The nanobody covers a patch of its target, a thioredoxin family protein from Pseudomonadota, where an exposed strand runs through a short loop into a helix. The strand offers backbone hydrogen bonds, while the helix presents aromatic and aliphatic side chains with charged ones around them.

Target sequence: MPLKQFLSTPLLVLFLWSYAGVANAAELLVVEQPNCPYCDRFHAEIAPAYPNTVEGRRAPLRIVQLGDPIENIKPATVTPTFILVDNNQEVDRLVGYPGDDYFWFLIGEMLQKLPQ

Starting nanobody: DVQLVESGGGLVQAGGSLRVSCAASGRIFSSTVIGWFRQAPGKEREFVAAIFWGSGNTYYADSVKGRFTISRDSAKNTVYLQMNSLKPEDTAVYYCAALPVRREGSTYYVLDDLYWGQGTQVTVSS

In silico complex, binder last:
Amino acid sequence: MPLKQFLSTPLLVLFLWSYAGVANAAELLVVEQPNCPYCDRFHAEIAPAYPNTVEGRRAPLRIVQLGDPIENIKPATVTPTFILVDNNQEVDRLVGYPGDDYFWFLIGEMLQKLPQ
Amino acid sequence: DVQLVESGGGLVQAGGSLRVSCAASGRIFSSTVIGWFRQAPGKEREFVAAIFWGSGNTYYADSVKGRFTISRDSAKNTVYLQMNSLKPEDTAVYYCAALPVRREGSTYYVLDDLYWGQGTQVTVSS
């Protein structure tokens, strides 16, 4: 009875690694503050639709207040600042909100730097 | 400090083609985005297409994908919008706009609001 063939550790490790490797690795941070007109524009024009886009599924949005520490990320000094993070490392950042249509263009350029 | 001049608008029948141009002068960064917007009578101005000056990467509104092509000629500092399979719904004033962006390493800085051209009229008759 060849029980050793049914207990192949490499197959089980591959399954577990595949599940862990699919875990959410990228985020788009929005550094904002109260009384920020361009932050208000972003929240009116982009944020409601963002989770339902290819971009938003690739890098889910996380809101951060100006001055709050972010591990491994240089502080922002201007609001809004958009920071693309992958594996807890900054990939790119966008300082300032360029308006809704140009936002998608610039974020799209940043996202192309993520591994496929 | 960027000046934009559109040209090439006119009257065209539905199904026809037209090419509009946007001549840019002044300082253009490789990271600058130049694009087209349009405003139809009684409607808000809407995005049409944009091109990243340095890389040549493009983006299109869904309503024009497959019919319009944006391109640039860096030697002439000019952006083109080739409009094919035109529909009466494409009738609008077409505006060229530039977003001054500076890239320093991994950081993009939005430097100013959009610079706008004066617009060119495109009329598509049925």
């Amino acid at each position: 009875m060849p029980l050793k063939q049914f207990l192949s550790t490499p197959l089980l490790v591959l399954f577990l690694w595949s599940y862990a490797g699919v875990a959410n690795a990228a985020e788009l941070l929005v550094v904002e503050q109260p009384n920020c007109p361009y932050c208000d524009r972003f929240h009116a024009e982009i944020a409601p639709a963002y989770p339902n886009t290819v971009e938003g599924r690739r890098a889910p949005l996380r809101i951060v207040q100006l001055g709050d520490p972010i591990e491994n990320i240089k502080p922002a000094t201007v609001t809004p600042t958009f920071i693309l993070v992958d594996n807890n490392q900054e990939v790119d950042r966008l300082v300032g909100y360029p308006g809704d249509d140009y936002f998608w263009f610039l974020i799209g350029e940043m996202l192309q730097k993520l591994p496929q | 400090d960027v000046q934009l001049v559109e040209s090439g608008g006119g009257l065209v029948q539905a199904g026809g083609s037209l090419r509009v141009s946007c001549a840019a002068s002044g300082r253009i960064f490789s990271s600058t985005v130049i694009g087209w917007f349009r405003q139809a009578p009684g409607k808000e101005r809407e995005f049409v297409a944009a091109i990243f000056w340095g890389s040549g990467n493009t983006y299109y509104a869904d309503s024009v994908k497959g019919r319009f092509t944006i391109s640039r000629d860096s030697a002439k500092n000019t952006v083109y919008l080739q409009m094919n399979s035109l529909k009466p719904e494409d009738t609008a004033v077409y505006y060229c706009a530039a977003l001054p962006v500076r890239r320093e390493g991994s950081t993009y800085y939005v430097l100013d609001d959009l610079y706008w051209g004066q617009g060119t009229q495109v009329t598509v008759s049925s």

Every structure and outcome here is a computed prediction, and none has been tested by experiment. Numbering is sequential along each chain rather than by an antibody scheme, and residues belong to the nanobody unless marked as the target's. Each variant is made from and compared with the template, the best design so far.

Can I order Y108W without worrying about losing binding?

Prediction: Yes, binding should hold steady. In CDR3, tryptophan keeps tyrosine's backbone hydrogen bonds with target R93 and V95 and its packing against target L94 and M110, giving up only the contact with target D92. The template keeps Y108.

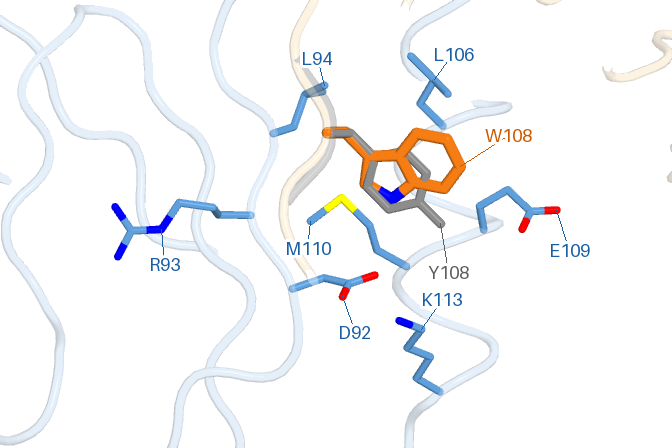
Y108W near target D92, R93, L94 and M110, with the old side chain gray, the new one orange and target residues blue. The close-ups each come from a single predicted structure, whose polar contacts are dashed; the text goes by what most predictions agree on, which may be fewer bonds.

Is binding to the target preserved, improved, or reduced following S31D and Y108M?

Prediction: Improved. Position 31, in CDR1, makes no lasting contact before or after. M108 keeps the backbone pairing and touches target L94, but lacks tyrosine's contacts with target D92 and M110. Nearby, R103 gains a salt bridge to target D92 as S106 stops resting on it, and V110 reaches target L94. The mutations come together, so this variant credits neither alone, and both enter the template.

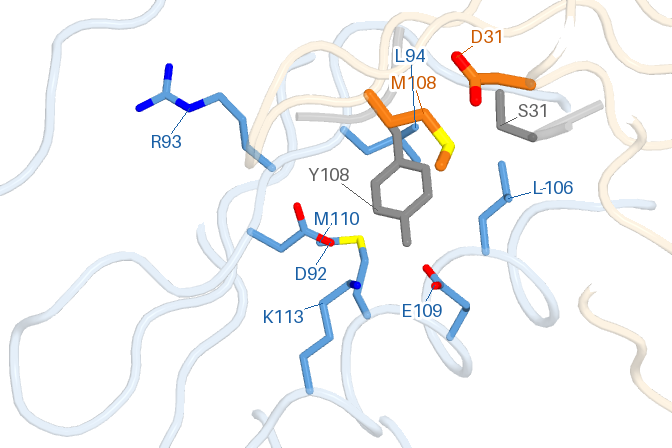
Y108M and S31D, shown with target D92, R93, L94 and M110.

If M108W were made, would binding to the target suffer?

Prediction: Yes, binding would suffer. Tryptophan keeps methionine's contacts, adds a hydrogen bond to target D92 and touches target E109 and M110, so the contacts do not explain the drop. A flexible chain may simply fit beside the strand more easily than a rigid ring. M108 stays.

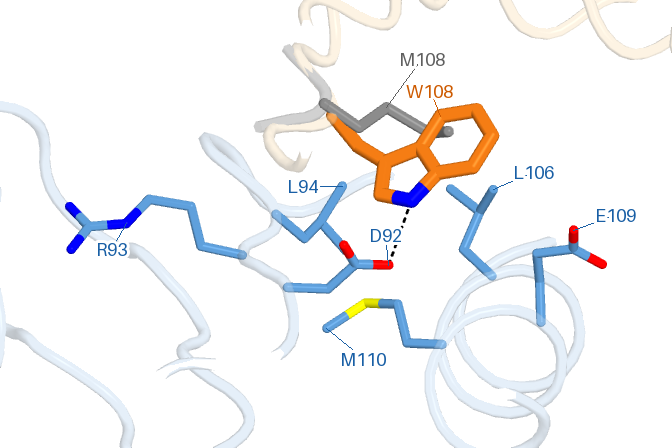
M108W beside target D92, L94, E109 and M110.

Can I order S106N without risking binding?

Prediction: Yes, binding should be about the same. Either residue at this CDR3 position bonds to target R93 backbone to backbone, which probably asks little of the side chain. The template is unchanged.

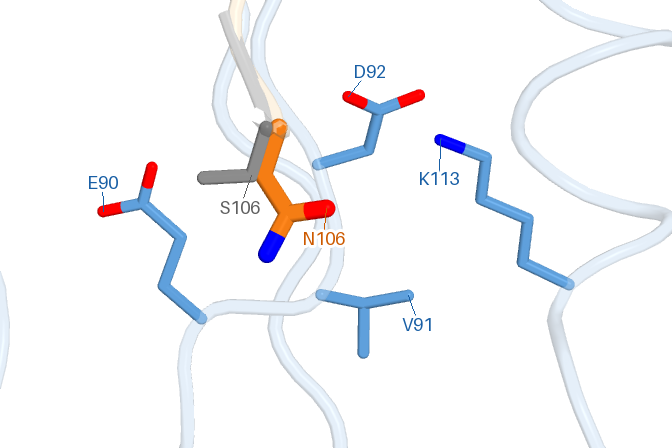
S106N near target E90, V91, D92 and K113.

Is binding preserved, improved, or reduced following L99Y?

Prediction: Greatly reduced. L99, in CDR3, lies against target P98 and Y102. Tyrosine touches both and adds a hydrogen bond to the backbone of target P98. Elsewhere, V101 and M108 gain packing, but D113 loses its hydrogen bond to target Y38 and W116 leaves target D101. The larger ring plausibly shifts how the nanobody sits, and L99 is kept.

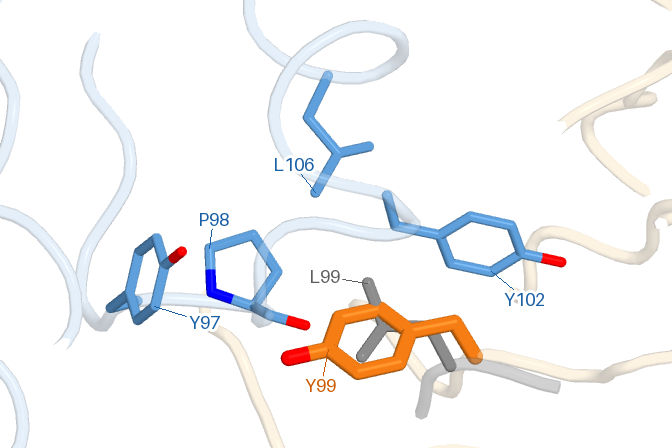
L99Y among target Y97, P98, Y102 and L106.

If Y59A were made, would binding suffer?

Prediction: No, binding would actually improve. This CDR2 tyrosine leans on F105 and E109 of the target helix, whereas alanine touches only target F105. A methyl group seems to be enough here, and losing the ring may relieve crowding against the helix. Y59A joins the template.

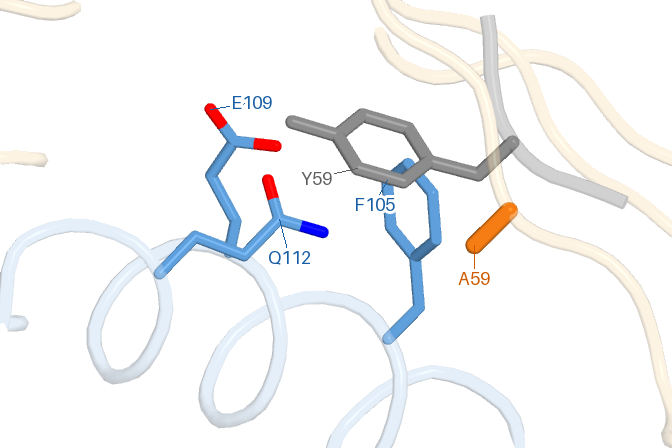
Y59A facing target F105, E109 and Q112.

With A59 in place, can I order S106N without losing binding?

Prediction: Yes, binding should again hold steady. Asparagine makes the same backbone bond with target R93 as serine and adds nothing, so S106 remains.

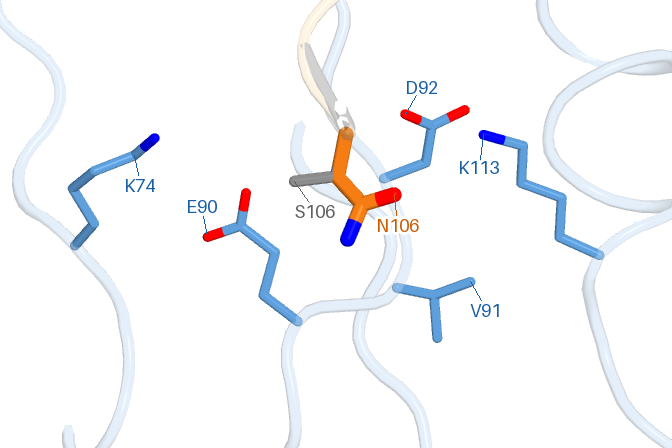
S106N near target K74, E90, V91 and D92.

Does V110A leave binding preserved, improved, or reduced?

Prediction: Reduced. This CDR3 valine covers target L94, G96 and P98, where the strand turns into the loop. Alanine retains the backbone bond with target V95 but packs only against target P98, and D113 loses its bond to target Y38. New packing by M108 and L111 apparently cannot replace valine's two methyl groups. The template keeps V110.

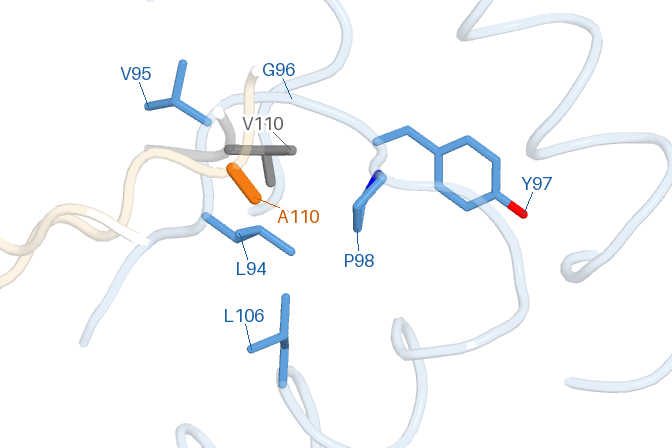
V110A beside target L94, V95, G96 and P98.

Would binding suffer if A97M were made?

Prediction: No, it would hold steady. At the base of CDR3, the backbone hydrogen bond to target Y102 survives. The longer side chain trades packing on target Y102 for target D101, which W116 no longer touches, in what looks like an even exchange. A97 stays.

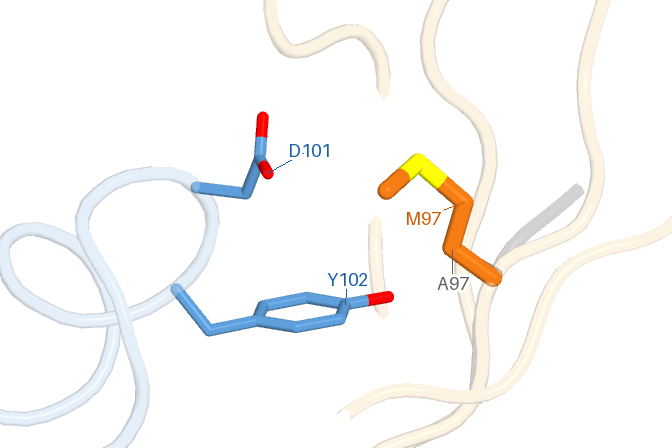
A97M next to target D101 and Y102.

Can I order G35Q with A98V without worrying about binding?

Prediction: No, binding likely drops sharply. G35, in CDR1, hydrogen bonds through its backbone to target Y102, while glutamine merely presses against that residue. In CDR3, A98 grazes target Y102 and valine makes no stable contact. A97 also loses its bond to target Y102, and D113 and W116 lose their links to target Y38 and D101, although V101 and M108 gain packing. Added bulk probably disturbs the seat of the target tyrosine, but either mutation could be responsible. Neither is kept.

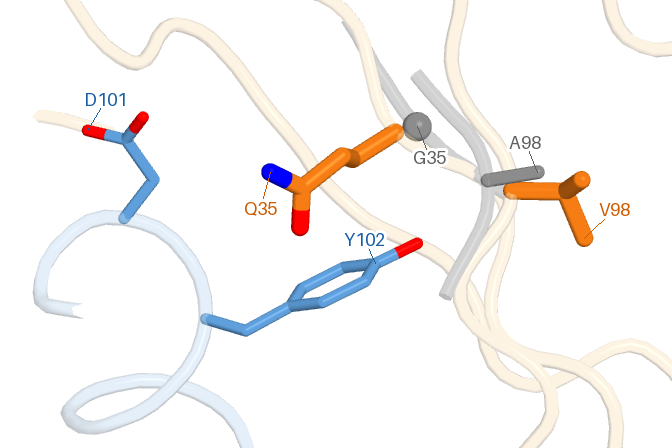
G35Q and A98V, shown with target D101 and Y102.

Is binding preserved, improved, or reduced after L114P?

Prediction: Improved. Leucine at this CDR3 position touches target D101 and Y102, and proline only the latter. However, V33 gains a backbone hydrogen bond to target Y102, and D113 gains packing on target Y38 and a salt bridge with target R41. Proline restricts the backbone and may hold the loop in a shape that suits this surface. L114P is carried forward.

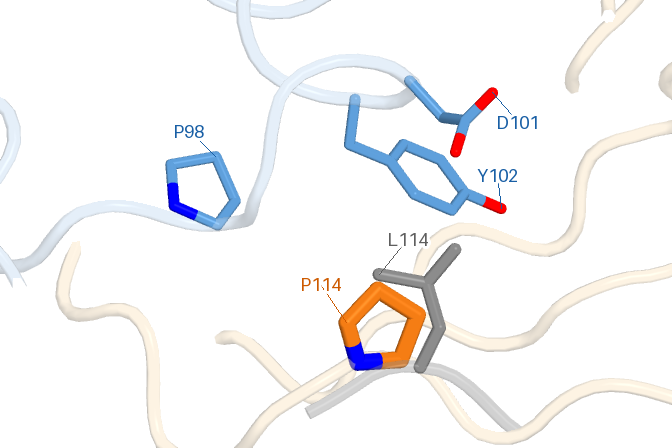
L114P near target P98, D101 and Y102.

If V33I and F52I were made together, would binding suffer?

Prediction: No, it would stay about level. In CDR1, I33 keeps valine's backbone bond to target Y102 and its packing on target Y102 and F105. In CDR2, I52 loses phenylalanine's contact with target F105. Meanwhile P114 reaches target P98 and L99 slips off target L106. The template takes neither mutation.

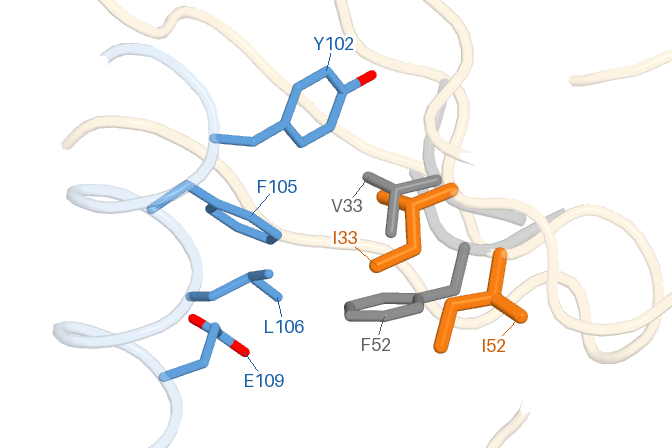
V33I and F52I facing target Y102, F105, L106 and E109.

Can I order L99I and expect to keep binding?

Prediction: Yes, binding should hold. Isoleucine still meets target P98 and Y102, though not target L106. M108 also leaves target L106 and V33 loses its bond to target Y102, while T107 gains one to target K74. Set beside L99Y, this suggests that the site accepts an aliphatic chain of leucine's size much more readily than a large ring. L99 remains.

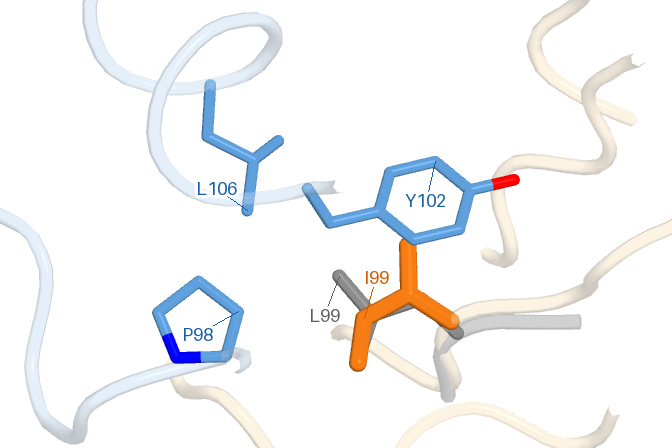
L99I among target P98, Y102 and L106.

Is binding preserved, improved, or reduced following F52N and S106Y?

Prediction: Preserved. N52 still touches target F105 and adds packing and a hydrogen bond with target E109, while Y106 keeps the backbone bond with target R93. N57 also bonds to target E109, but D31 comes close to that like charge. V33 loses its bond to target Y102, and F47 and P114 lose their packing on the target helix. Gains and losses seem to cancel, and the template stands.

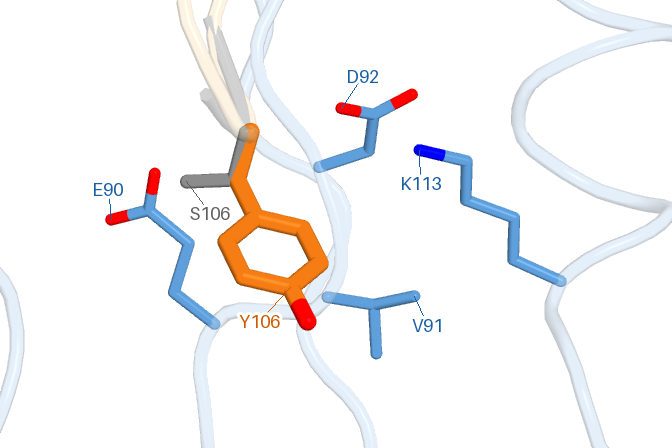
S106Y near target E90, V91, D92 and K113.

If F52I were made alone, would binding suffer?

Prediction: No, it would hold steady. The contact with target F105 disappears, perhaps at little cost because V33, F47, A50 and A59 also surround that ring. F52 stays.

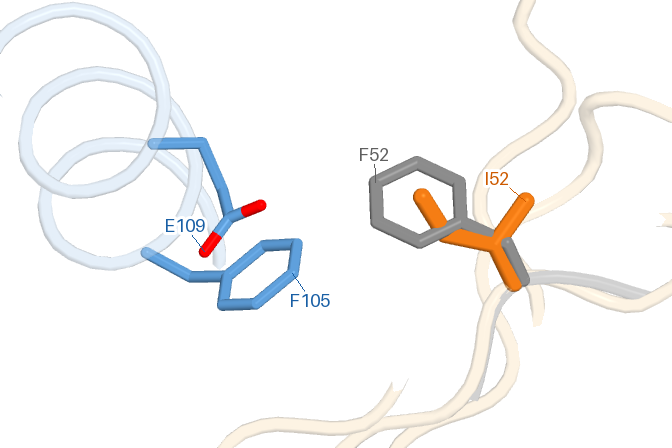
F52I beside target F105 and E109.

Can I order Y109F without fear of losing binding?

Prediction: Yes, binding should be much the same. Either ring at this CDR3 position rests on target V95, so the hydroxyl appears dispensable. The template keeps Y109.

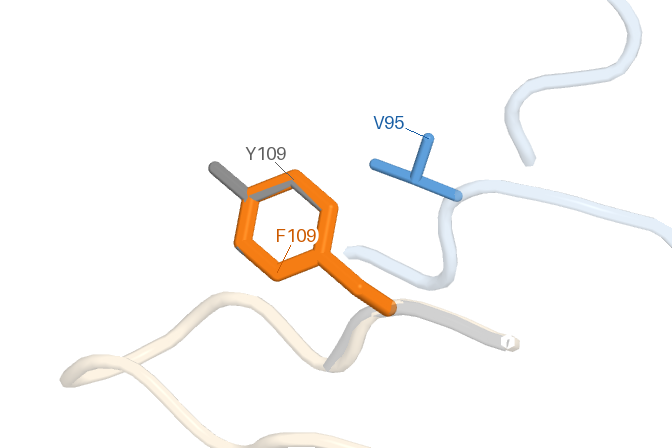
Y109F next to target V95.

Is binding preserved, improved, or reduced following D113M?

Prediction: Preserved. This CDR3 aspartate packs against and hydrogen bonds to target Y38 and forms a salt bridge with target R41. Methionine gives up both polar links and lies against target Y38 and P98. Nonpolar packing may make up for them, and D113 is retained.

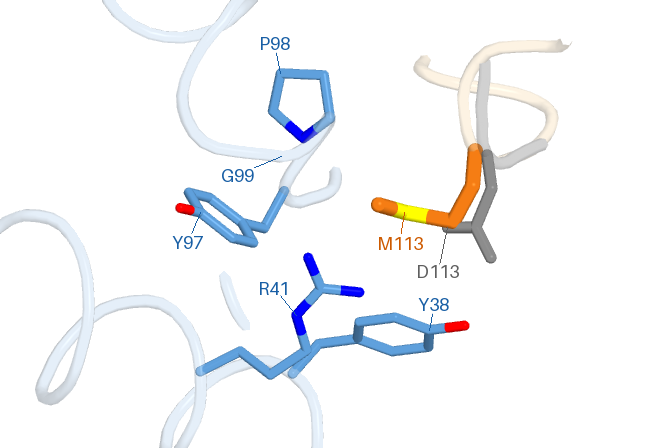
D113M among target Y38, R41 and P98.

Which design comes out best overall?

It carries S31D, Y59A, Y108M and L114P. It is predicted to bind far better than the starting nanobody, and its interface is modelled with confidence.

Final nanobody: DVQLVESGGGLVQAGGSLRVSCAASGRIFSDTVIGWFRQAPGKEREFVAAIFWGSGNTAYADSVKGRFTISRDSAKNTVYLQMNSLKPEDTAVYYCAALPVRREGSTMYVLDDPYWGQGTQVTVSS

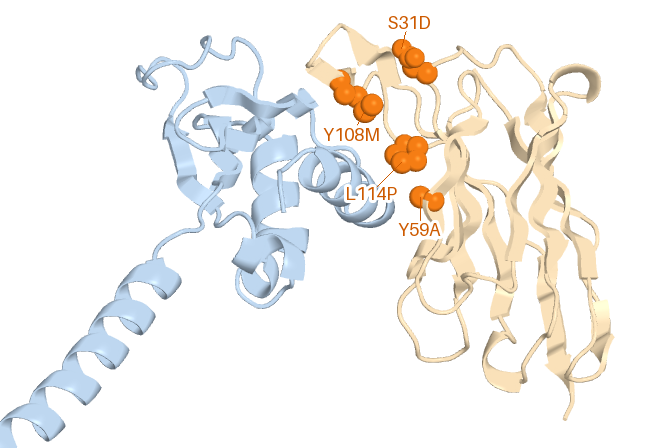
The final complex, with the target pale blue, the nanobody pale orange and the side chains that differ from the start as orange spheres.

What does this target want from a binder?

The predictions favor a CDR3 that pairs with the target strand, using the backbones of positions 106, 108 and 110 to bond with target R93 and V95. Position 106 tolerates varied side chains, and either tyrosine or phenylalanine serves at 109. Flexible methionine is preferred to tryptophan at 108, and valine to alanine at 110, where it covers target L94, G96 and P98.

They also favor a close, uncrowded fit around Y102 and F105 of the target helix. V33, G35 and A97 offer backbone hydrogen bonds to target Y102, with leucine or isoleucine at 99 and proline at 114 packing against it. Beside target F105, alanine does better than tyrosine at 59, and 52 need not be aromatic. Position 113 can meet target Y38 with either aspartate or methionine.

The changes to avoid, by these predictions, are above all tyrosine at 99 and the combined enlargement of 35 and 98, followed by alanine at 110 and tryptophan in place of M108. Extra contacts alone are a poor guide, since several variants add them with no predicted gain in binding.